User: The target is an HTH dtxR-type domain-containing protein from Candidatus Bathyarchaeota archaeon.

Target sequence: MNVEPRITMNEGKYLKLIYRKQHEESSRVRTTIIAKSVRVRPATVTEMLQKLAEKGLLKYRRYHGVRLTERGVAEARKLLRKHRLLEILFVRSLNYNVQKACDEASKLDHYASEDLVNTICRNYGHPETCPCNKTIFHGERCR

Starting minibinder sequence: SDEEEVIELLEDIIEGLEEVVKESPSSRVKQHFSIAKALLKQLKDSDGSEEVKDSLRSMIVALLVFIIIKLFSSN

Computed backbone of the complex, before any changes:
Amino acid sequence: MNVEPRITMNEGKYLKLIYRKQHEESSRVRTTIIAKSVRVRPATVTEMLQKLAEKGLLKYRRYHGVRLTERGVAEARKLLRKHRLLEILFVRSLNYNVQKACDEASKLDHYASEDLVNTICRNYGHPETCPCNKTIFHGERCR
Amino acid sequence: SDEEEVIELLEDIIEGLEEVVKESPSSRVKQHFSIAKALLKQLKDSDGSEEVKDSLRSMIVALLVFIIIKLFSSN
């Protein structure tokens, strides 16, 4: 079956945000923090969290916050790998500053194919960190 | 269509550069060319929004401009 990513662009935005807060900043992830970051009402955040929970990507409990499942972590890492390799391209070849590279990578990461991402990875020598000094996760088919 | 015409133009430019890039001693030229080809493949296969396609086209053009300038200014 031809399956595009089951995760929408907007859902991916949430997964990246939650992963960064939970796993890279060691911060408790609460609805109000997400709402401020995504610039939507808390009710909208709650609806999205319920959708992501229904997909098995996170667990959400009122007053206890949000926690990614193992599947949620895997999906977030896959998307962040694409995001961070795109940042490498934008900074090193197109001379963007880090903030602009992050903004532009956010527009493309959801749509970027594994082939494109792996081509970038190989051409920059399999970089281990992005311009923001965050981990570039390993790709299974990247040699 | 206008979209197809742009893709054909980019394909023609890339095809025309293939031999010159192959013979270039510049690793950055070869790097940018490889990425430009992968971006074009992404663009041809993309079902993303017009904003996504605009971004891909802009990146391809920027990389091709770099290649052309490098090839003809360093000689």
């Amino acid at each position: 079956m031809n399956v595009e990513p089951r995760i929408t662009m907007n859902e991916g935005k949430y997964l990246k945000l939650i992963y960064r807060k939970q796993h890279e900043e060691s911060s408790r992830v609460r609805t109000t923090i997400i709402a401020k970051s995504v610039r939507v009402r808390p009710a909208t955040v709650t609806e999205m969290l319920q959708k992501l929970a229904e997909k098995g990507l996170l667990k959400y409990r009122r007053y206890h916050g949000v926690r990614l499942t193992e599947r949620g972590v895997a999906e977030a890492r896959k998307l962040l790998r694409k995001h961070r390799l795109l940042e490498i391209l934008f900074v090193r070849s197109l001379n963007y500053n880090v903030q602009k590279a992050c903004d532009e990578a956010s527009k493309l990461d959801h749509y970027a194919s594994e082939d494109l991402v792996n081509t970038i990875c190989r051409n920059y020598g399999h970089p281990e960190t992005c311009p923001c000094n965050k981990t570039i996760f390993h790709g299974e088919r990247c040699r | 269509s206008d979209e197809e015409e742009v893709i054909e133009l980019l394909e023609d430019i890339i095809e025309g550069l293939e031999e010159v890039v192959k013979e270039s001693p510049s690793s950055r030229v070869k790097q940018h060319f490889s990425i430009a080809k992968a971006l074009l493949k992404q663009l041809k296969d993309s079902d993303g929004s017009e904003e996504v396609k605009d971004s891909l086209r802009s990146m391809i053009v920027a990389l091709l401009v770099f290649i052309i300038i490098k090839l003809f200014s360093s000689n």

Expert: All structures and shifts in binding described here come from computation, not from experiment.

User: How does a candidate with L39F and V52Y in the binder fare?

Expert: It ranks far worse than the start. Binder Leu39, in helix 2, originally rests against target Leu116, and Val52, in helix 3, against target Leu108 and Tyr111. With both enlarged, no reliable binding arrangement emerges. The rings may crowd these sites, but neither can be blamed alone. The start remains the current lead.

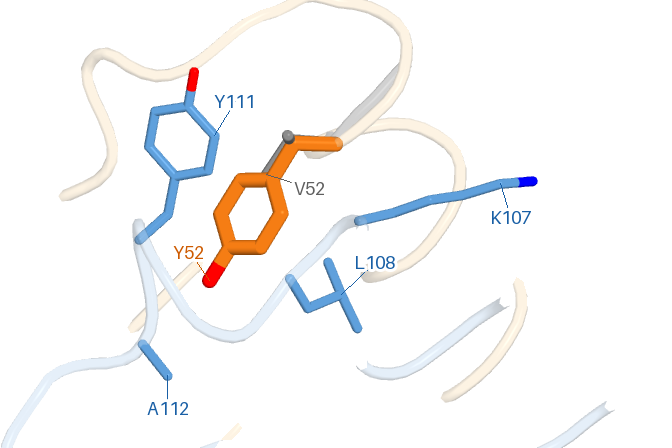
V52Y is laid onto the earlier design's pose, with the old side chain gray, the new one orange, and target Lys107, Leu108, Tyr111 and Ala112 blue. In every panel, a dashed line is a polar contact in that particular model; the description keeps to bonds found in a majority of the models.

User: What about D47Y?

Expert: Predicted affinity is essentially unchanged. Binder Asp47 sits in a loop with no lasting target contact. Tyrosine reaches target Asn2, but this touch outside the main site appears to add little, and the substitution is not kept.

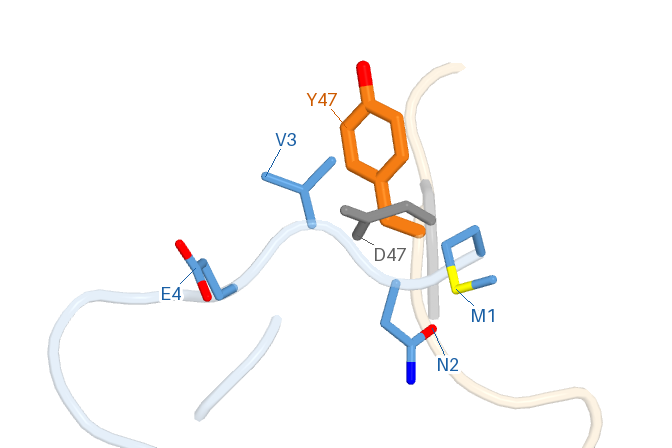
D47Y is shown with target Met1, Asn2, Val3 and Glu4.

User: What does E8K do?

Expert: The candidate ranks worse and is dropped. Binder position 8 lies in helix 1, where neither glutamate nor lysine steadily meets the target. The substitution reverses a charge, but the contacts do not explain the decline.

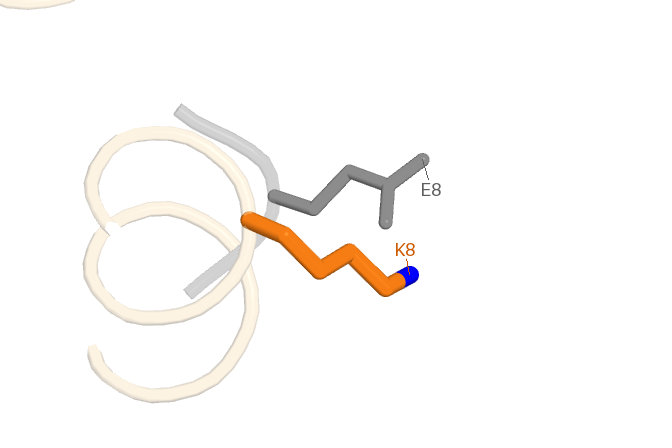
E8K is shown with no target residue close enough to draw.

User: And S55W?

Expert: Predicted affinity falls sharply, so serine stays. Binder Ser55, in helix 3, sits against target Leu108, whereas the tryptophan candidate cannot be placed with confidence. The large indole ring probably needs more room than this site offers.

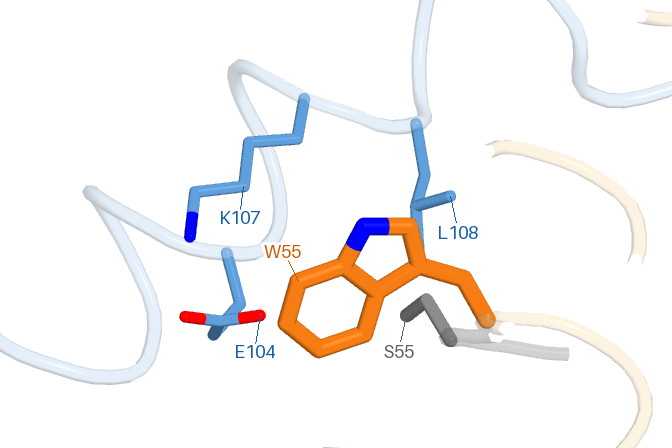
S55W appears beside target Glu104, Lys107 and Leu108.

User: How does Q42F compare with the current lead?

Expert: It ranks worse and is set aside. Binder Gln42, in helix 2, hydrogen-bonds to the backbone of target Tyr111 and Ser113 and to the Ser113 side chain, while touching Ala112 and Leu116. Phenylalanine lies against those same residues but cannot make the bonds. Elsewhere, binder His32 loses its bond to target Ser93, and binder Ala38 and Ser55 part from target Leu116 and Leu108, respectively. This edge of the site seems to prefer a polar partner.

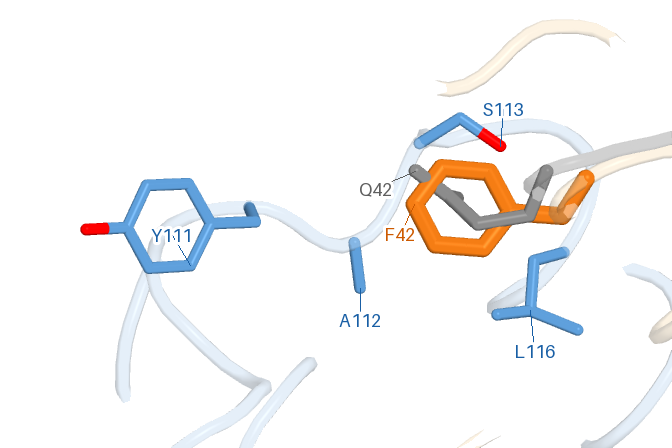
Q42F is shown with target Tyr111, Ala112, Ser113 and Leu116.

User: What happens with R28M and H32F together?

Expert: Predicted affinity falls a long way, and neither is kept. In helix 2, binder Arg28 only grazes target Arg92 and Ser93, while His32 touches and hydrogen-bonds to that serine. The candidate has no dependable docked position. Losing the histidine's bond is a plausible cause, though the arginine substitution may also matter.

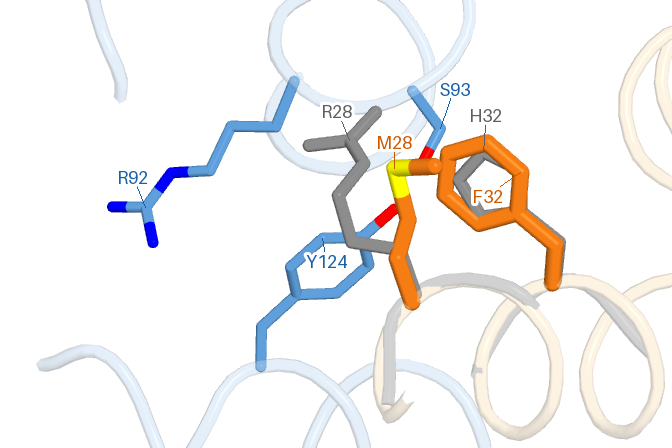
H32F and R28M are laid onto the earlier design's pose near target Arg92, Ser93 and Tyr124.

User: What about Q31A with H32A?

Expert: This pair ranks far worse and is discarded. Binder Gln31, in helix 2, lies against target Asn123 and Tyr124 and bonds to the Asn123 backbone. Alanines can make neither that hydrogen bond nor the one from binder His32 to target Ser93, and the binding arrangement becomes uncertain. Trimming both neighbours probably removes too much support.

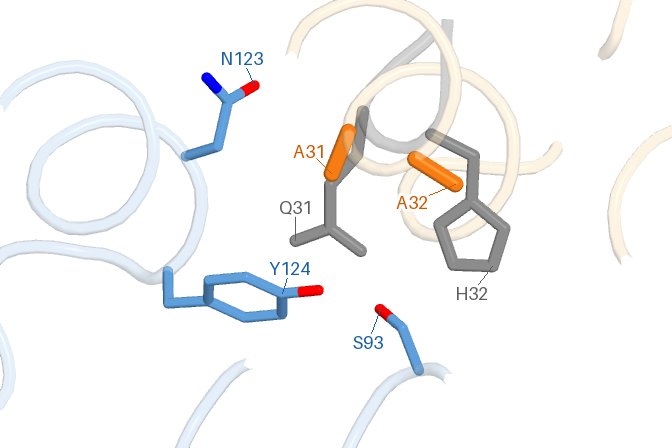
Q31A and H32A appear with target Ser93, Asn123 and Tyr124.

User: And Q31Y with S55V?

Expert: Predicted affinity falls steeply, leaving the current lead in place. Binder Tyr31 still touches target Asn123 but lacks the backbone bond and the Tyr124 contact. Binder Val55 meets target Lys107 instead of Leu108. Binder Ile35 also loses target Asn123 and Tyr124, and binder Gln42 loses target Leu116. This suggests a shifted fit, which either substitution could cause.

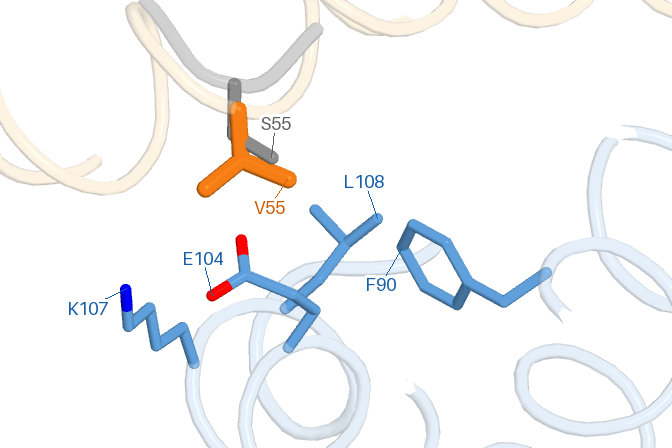
S55V is shown with target Phe90, Glu104, Lys107 and Leu108.

User: How does R28Y fare on its own?

Expert: It ranks far worse, so arginine stays. Binder Arg28 merely brushes target Arg92 and Ser93, yet with tyrosine the prediction settles on no trustworthy complex. Such faint contacts do not account for so large an effect.

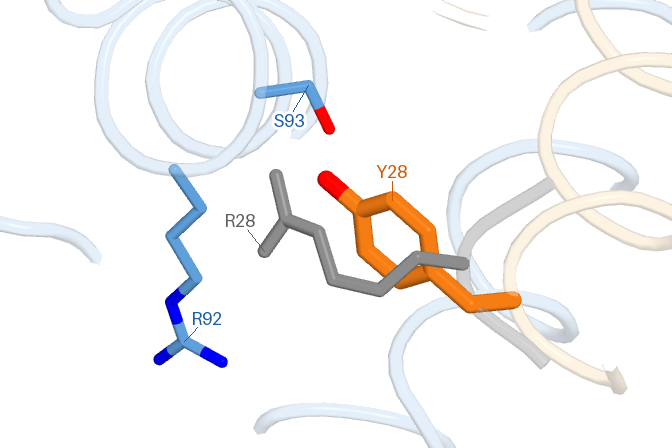
R28Y appears beside target Arg92 and Ser93.

User: What does V52M do?

Expert: Predicted affinity falls, and valine is retained. Both side chains at binder position 52 touch target Leu108 and Tyr111, so the contacts alone give no explanation. Compact valine may fit better than methionine, whose flexible chain costs more to hold still.

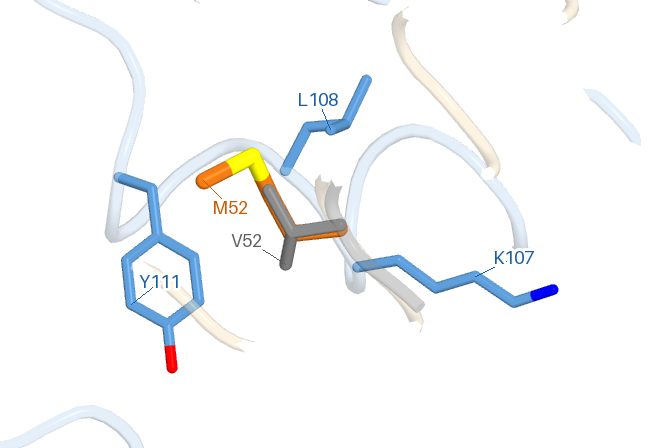
V52M is shown with target Lys107, Leu108 and Tyr111.

User: What about L56E?

Expert: The candidate ranks far worse and is dropped. Binder Leu56, in helix 3, makes a hydrophobic contact with target Leu108, while glutamate yields no reliable placement. The likely cost is stripping water from a charged group to set it against a nonpolar surface.

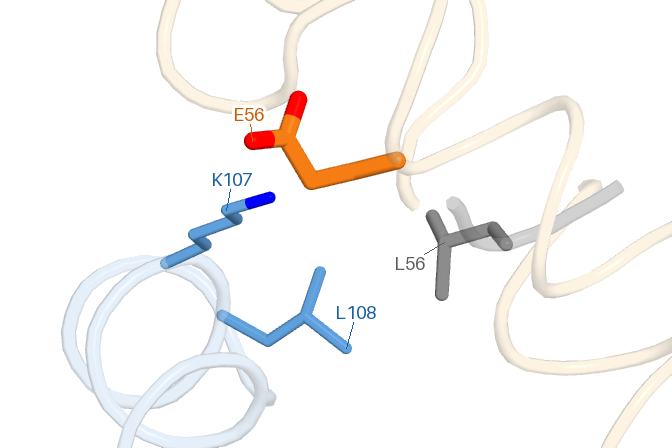
L56E is laid onto the earlier design's pose beside target Lys107 and Leu108.

User: How do Q31A and V52A fare together?

Expert: They rank worse and are not adopted. Binder Ala31 keeps contact with target Asn123 but gives up the backbone bond and Tyr124. Binder Ala52 keeps target Tyr111 but loses Leu108, and binder Met59 separates from target Leu89. The shorter side chains seem to cover too little surface, though their individual shares are unknown.

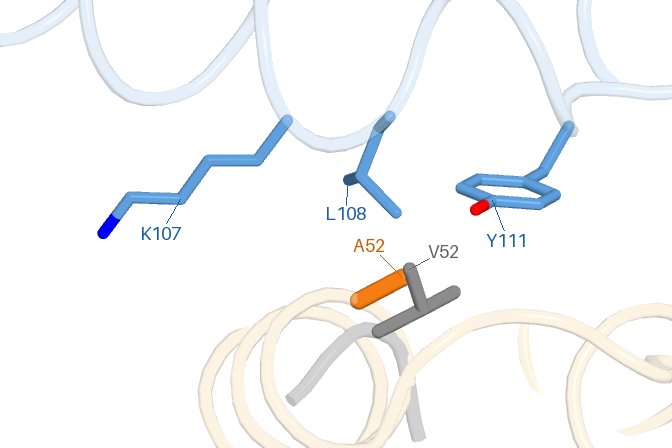
V52A appears with target Lys107, Leu108 and Tyr111.

User: And Q31M?

Expert: Predicted affinity rises, making this candidate the current lead. Binder Met31 lies against target Asn123 and Tyr124 as glutamine does, but without the hydrogen bond to the Asn123 backbone. That bond is apparently dispensable when a flexible, nonpolar chain of similar length takes over, perhaps because it suits the tyrosine ring and sheds water more easily.

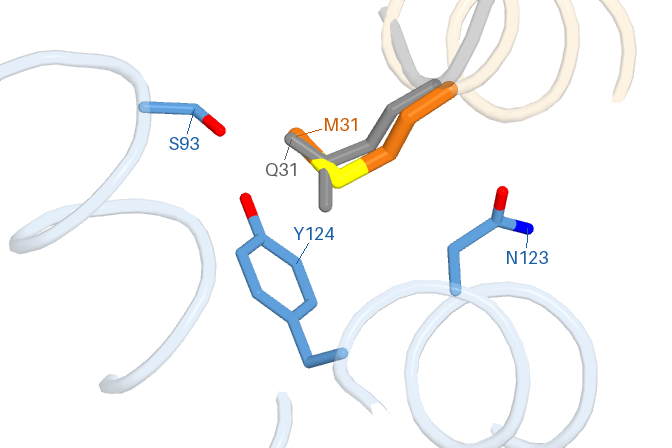
Q31M is shown with target Ser93, Asn123 and Tyr124.

User: What happens on adding F66K and I69E?

Expert: The candidate ranks better, and both join Q31M in the current lead. Binder Phe66 and Ile69, in helix 3, have no persistent target contacts. Lys66 now reaches target Ser93 and Leu94, Glu69 remains unengaged, and binder Val52 loses target Leu108. The new lysine contact may help, as may a more polar binder surface, but neither substitution is tested alone.

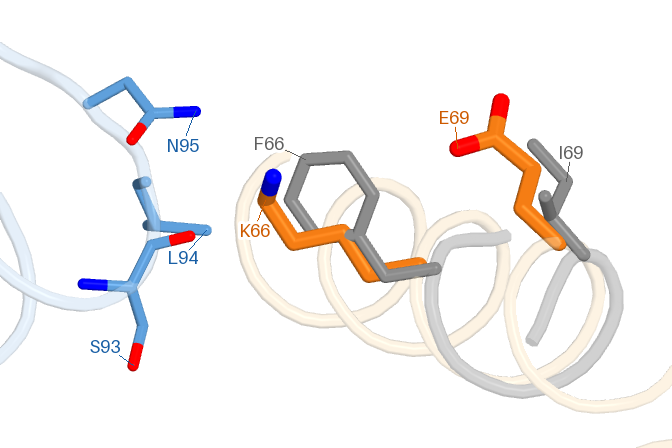
F66K and I69E appear with target Ser93, Leu94 and Asn95.

User: What about Q42N with I67V?

Expert: With this pair predicted affinity rises, and both are carried into the current lead. Binder Asn42 preserves the hydrogen bonds to the backbone of target Tyr111 and Ser113 and to the Ser113 side chain, while no longer leaning on Ala112 and Leu116. Binder position 67, in helix 3, has no steady contact before or after.

Elsewhere, binder Ile35 trades target Asn123 for Ile120, and binder Glu51 and Lys66 lose their packing against target Lys107 and Ser93, respectively. The shorter amide may let helix 2 settle more favorably, although I67V could contribute.

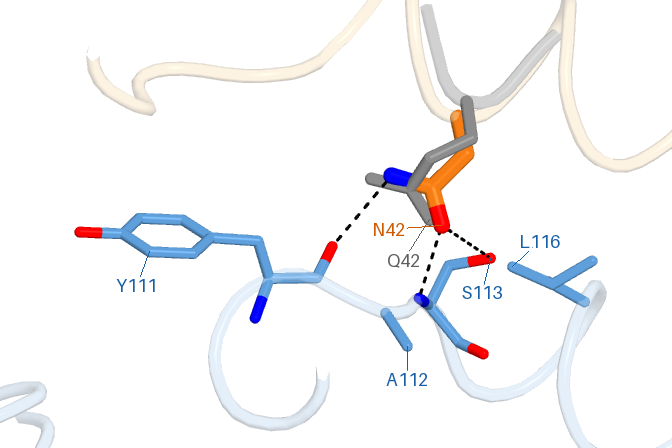
Q42N is shown with target Tyr111, Ala112, Ser113 and Leu116.

User: How does M31G with L63D compare?

Expert: It ranks far worse than the current lead, which stands. Binder Met31 covers target Asn123 and Tyr124, and binder Leu63, in helix 3, meets target Leu89 and Leu94. After the substitutions, no convincing complex is predicted. Glycine removes a side chain and tends to loosen helices, while aspartate brings charge to a hydrophobic patch, so either could be responsible.

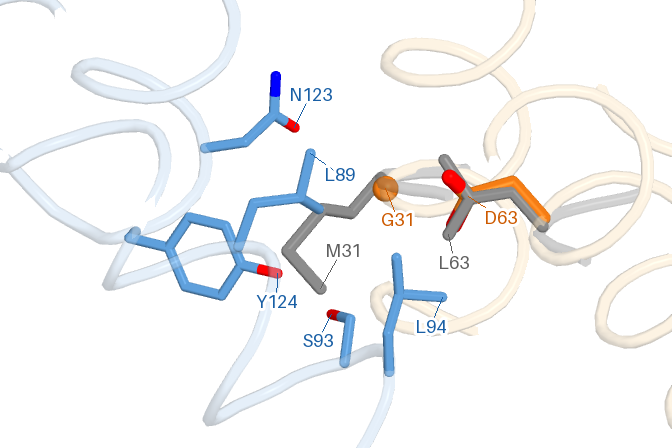
M31G and L63D are laid onto the earlier design's pose with target Leu89, Ser93, Leu94, Asn123 and Tyr124.

User: And M31W with A38F?

Expert: Predicted affinity falls greatly, so neither is kept. Binder Ala38, in helix 2, nestles against target Leu116 and Thr119, and binder Met31 against target Asn123 and Tyr124. With large rings at both positions, the binder's placement is unresolved. Crowding at one or both is a reasonable guess.

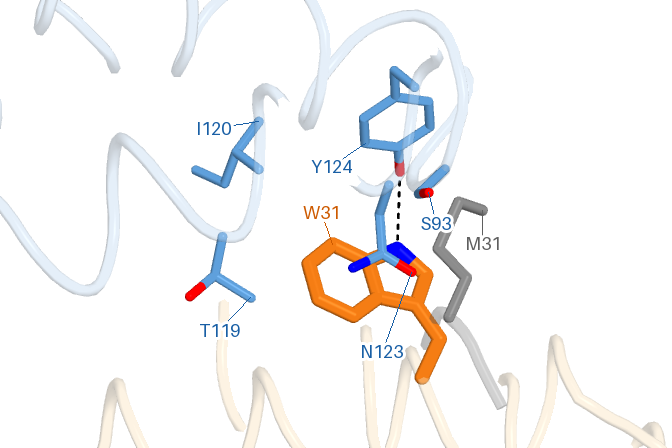
M31W appears with target Ser93, Thr119, Ile120, Asn123 and Tyr124.

User: What do R28H and K41N do?

Expert: The candidate ranks about the same, and the current lead is retained. In that design, binder Arg28 hydrogen-bonds to the backbone of target Arg92, and binder Lys41, also in helix 2, skims target Asp115. Neither replacement holds a steady contact, and binder Ile35 loses target Ile120. These interactions seem to carry little weight here.

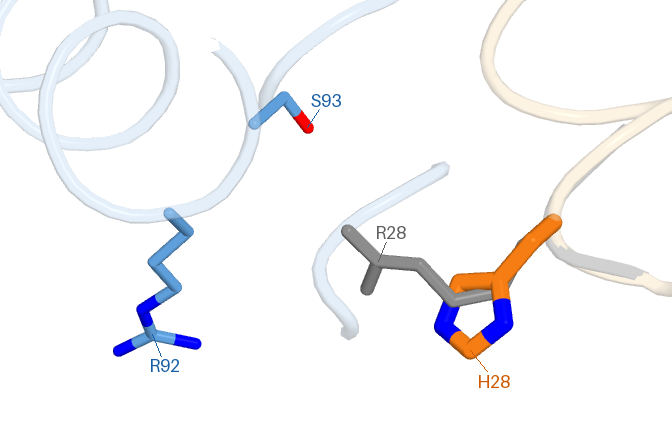
R28H is shown beside target Arg92 and Ser93.

User: Which design is best overall?

Expert: The one carrying Q31M, Q42N, F66K, I67V and I69E. It ranks far better than the start, and its interface is predicted with confidence.

Final sequence: SDEEEVIELLEDIIEGLEEVVKESPSSRVKMHFSIAKALLKNLKDSDGSEEVKDSLRSMIVALLVKVIEKLFSSN

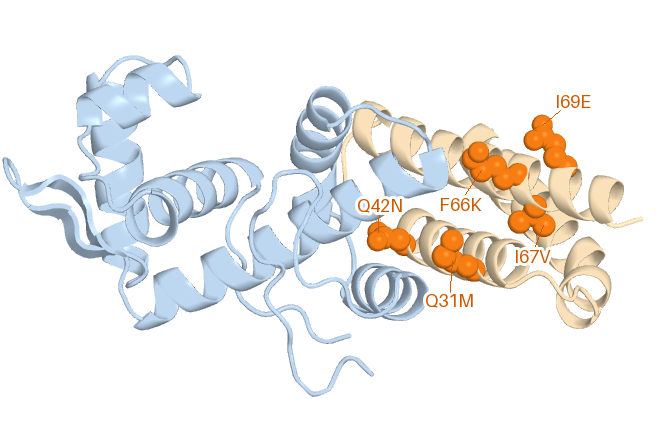
The whole final complex shows the target in pale blue and the binder in pale orange, with side chains that differ from the start as orange spheres.

User: What does this target want from a binder?

Expert: The predictions favor a hydrophobic face built from helices 2 and 3. On helix 2, binder Met31 meets target Asn123 and Tyr124, Ile35 meets target Leu89 and Ile120, and Ala38 and Leu39 meet target Leu116. On helix 3, binder Val52 covers target Tyr111, while Leu56, Met59 and Leu63 together cover target Leu89, Phe90, Leu94 and Leu108. Flexible, nonpolar methionine at 31 is the only gain traced to a single substitution. Valine appears to suit position 52, and small side chains 38 and 55, though the evidence at 38 comes from a paired change.

Around that face, the predictions favor polar partners. Binder position 42 seems to need an amide that bonds to target Tyr111 and Ser113. In the final design, binder His32 bonds to target Ser93, Lys66 bonds to that serine's backbone, and Glu51 forms a salt bridge with target Lys107.

They disfavor acidic residues facing the target's leucines, as at binder position 56 and possibly 63, and trimming contact residues to alanine or glycine. Added bulk is also risky: R28Y, Q42F and S55W each lower predicted affinity, as does every pair that puts a larger aromatic ring at binder position 31, 32, 38, 39 or 52.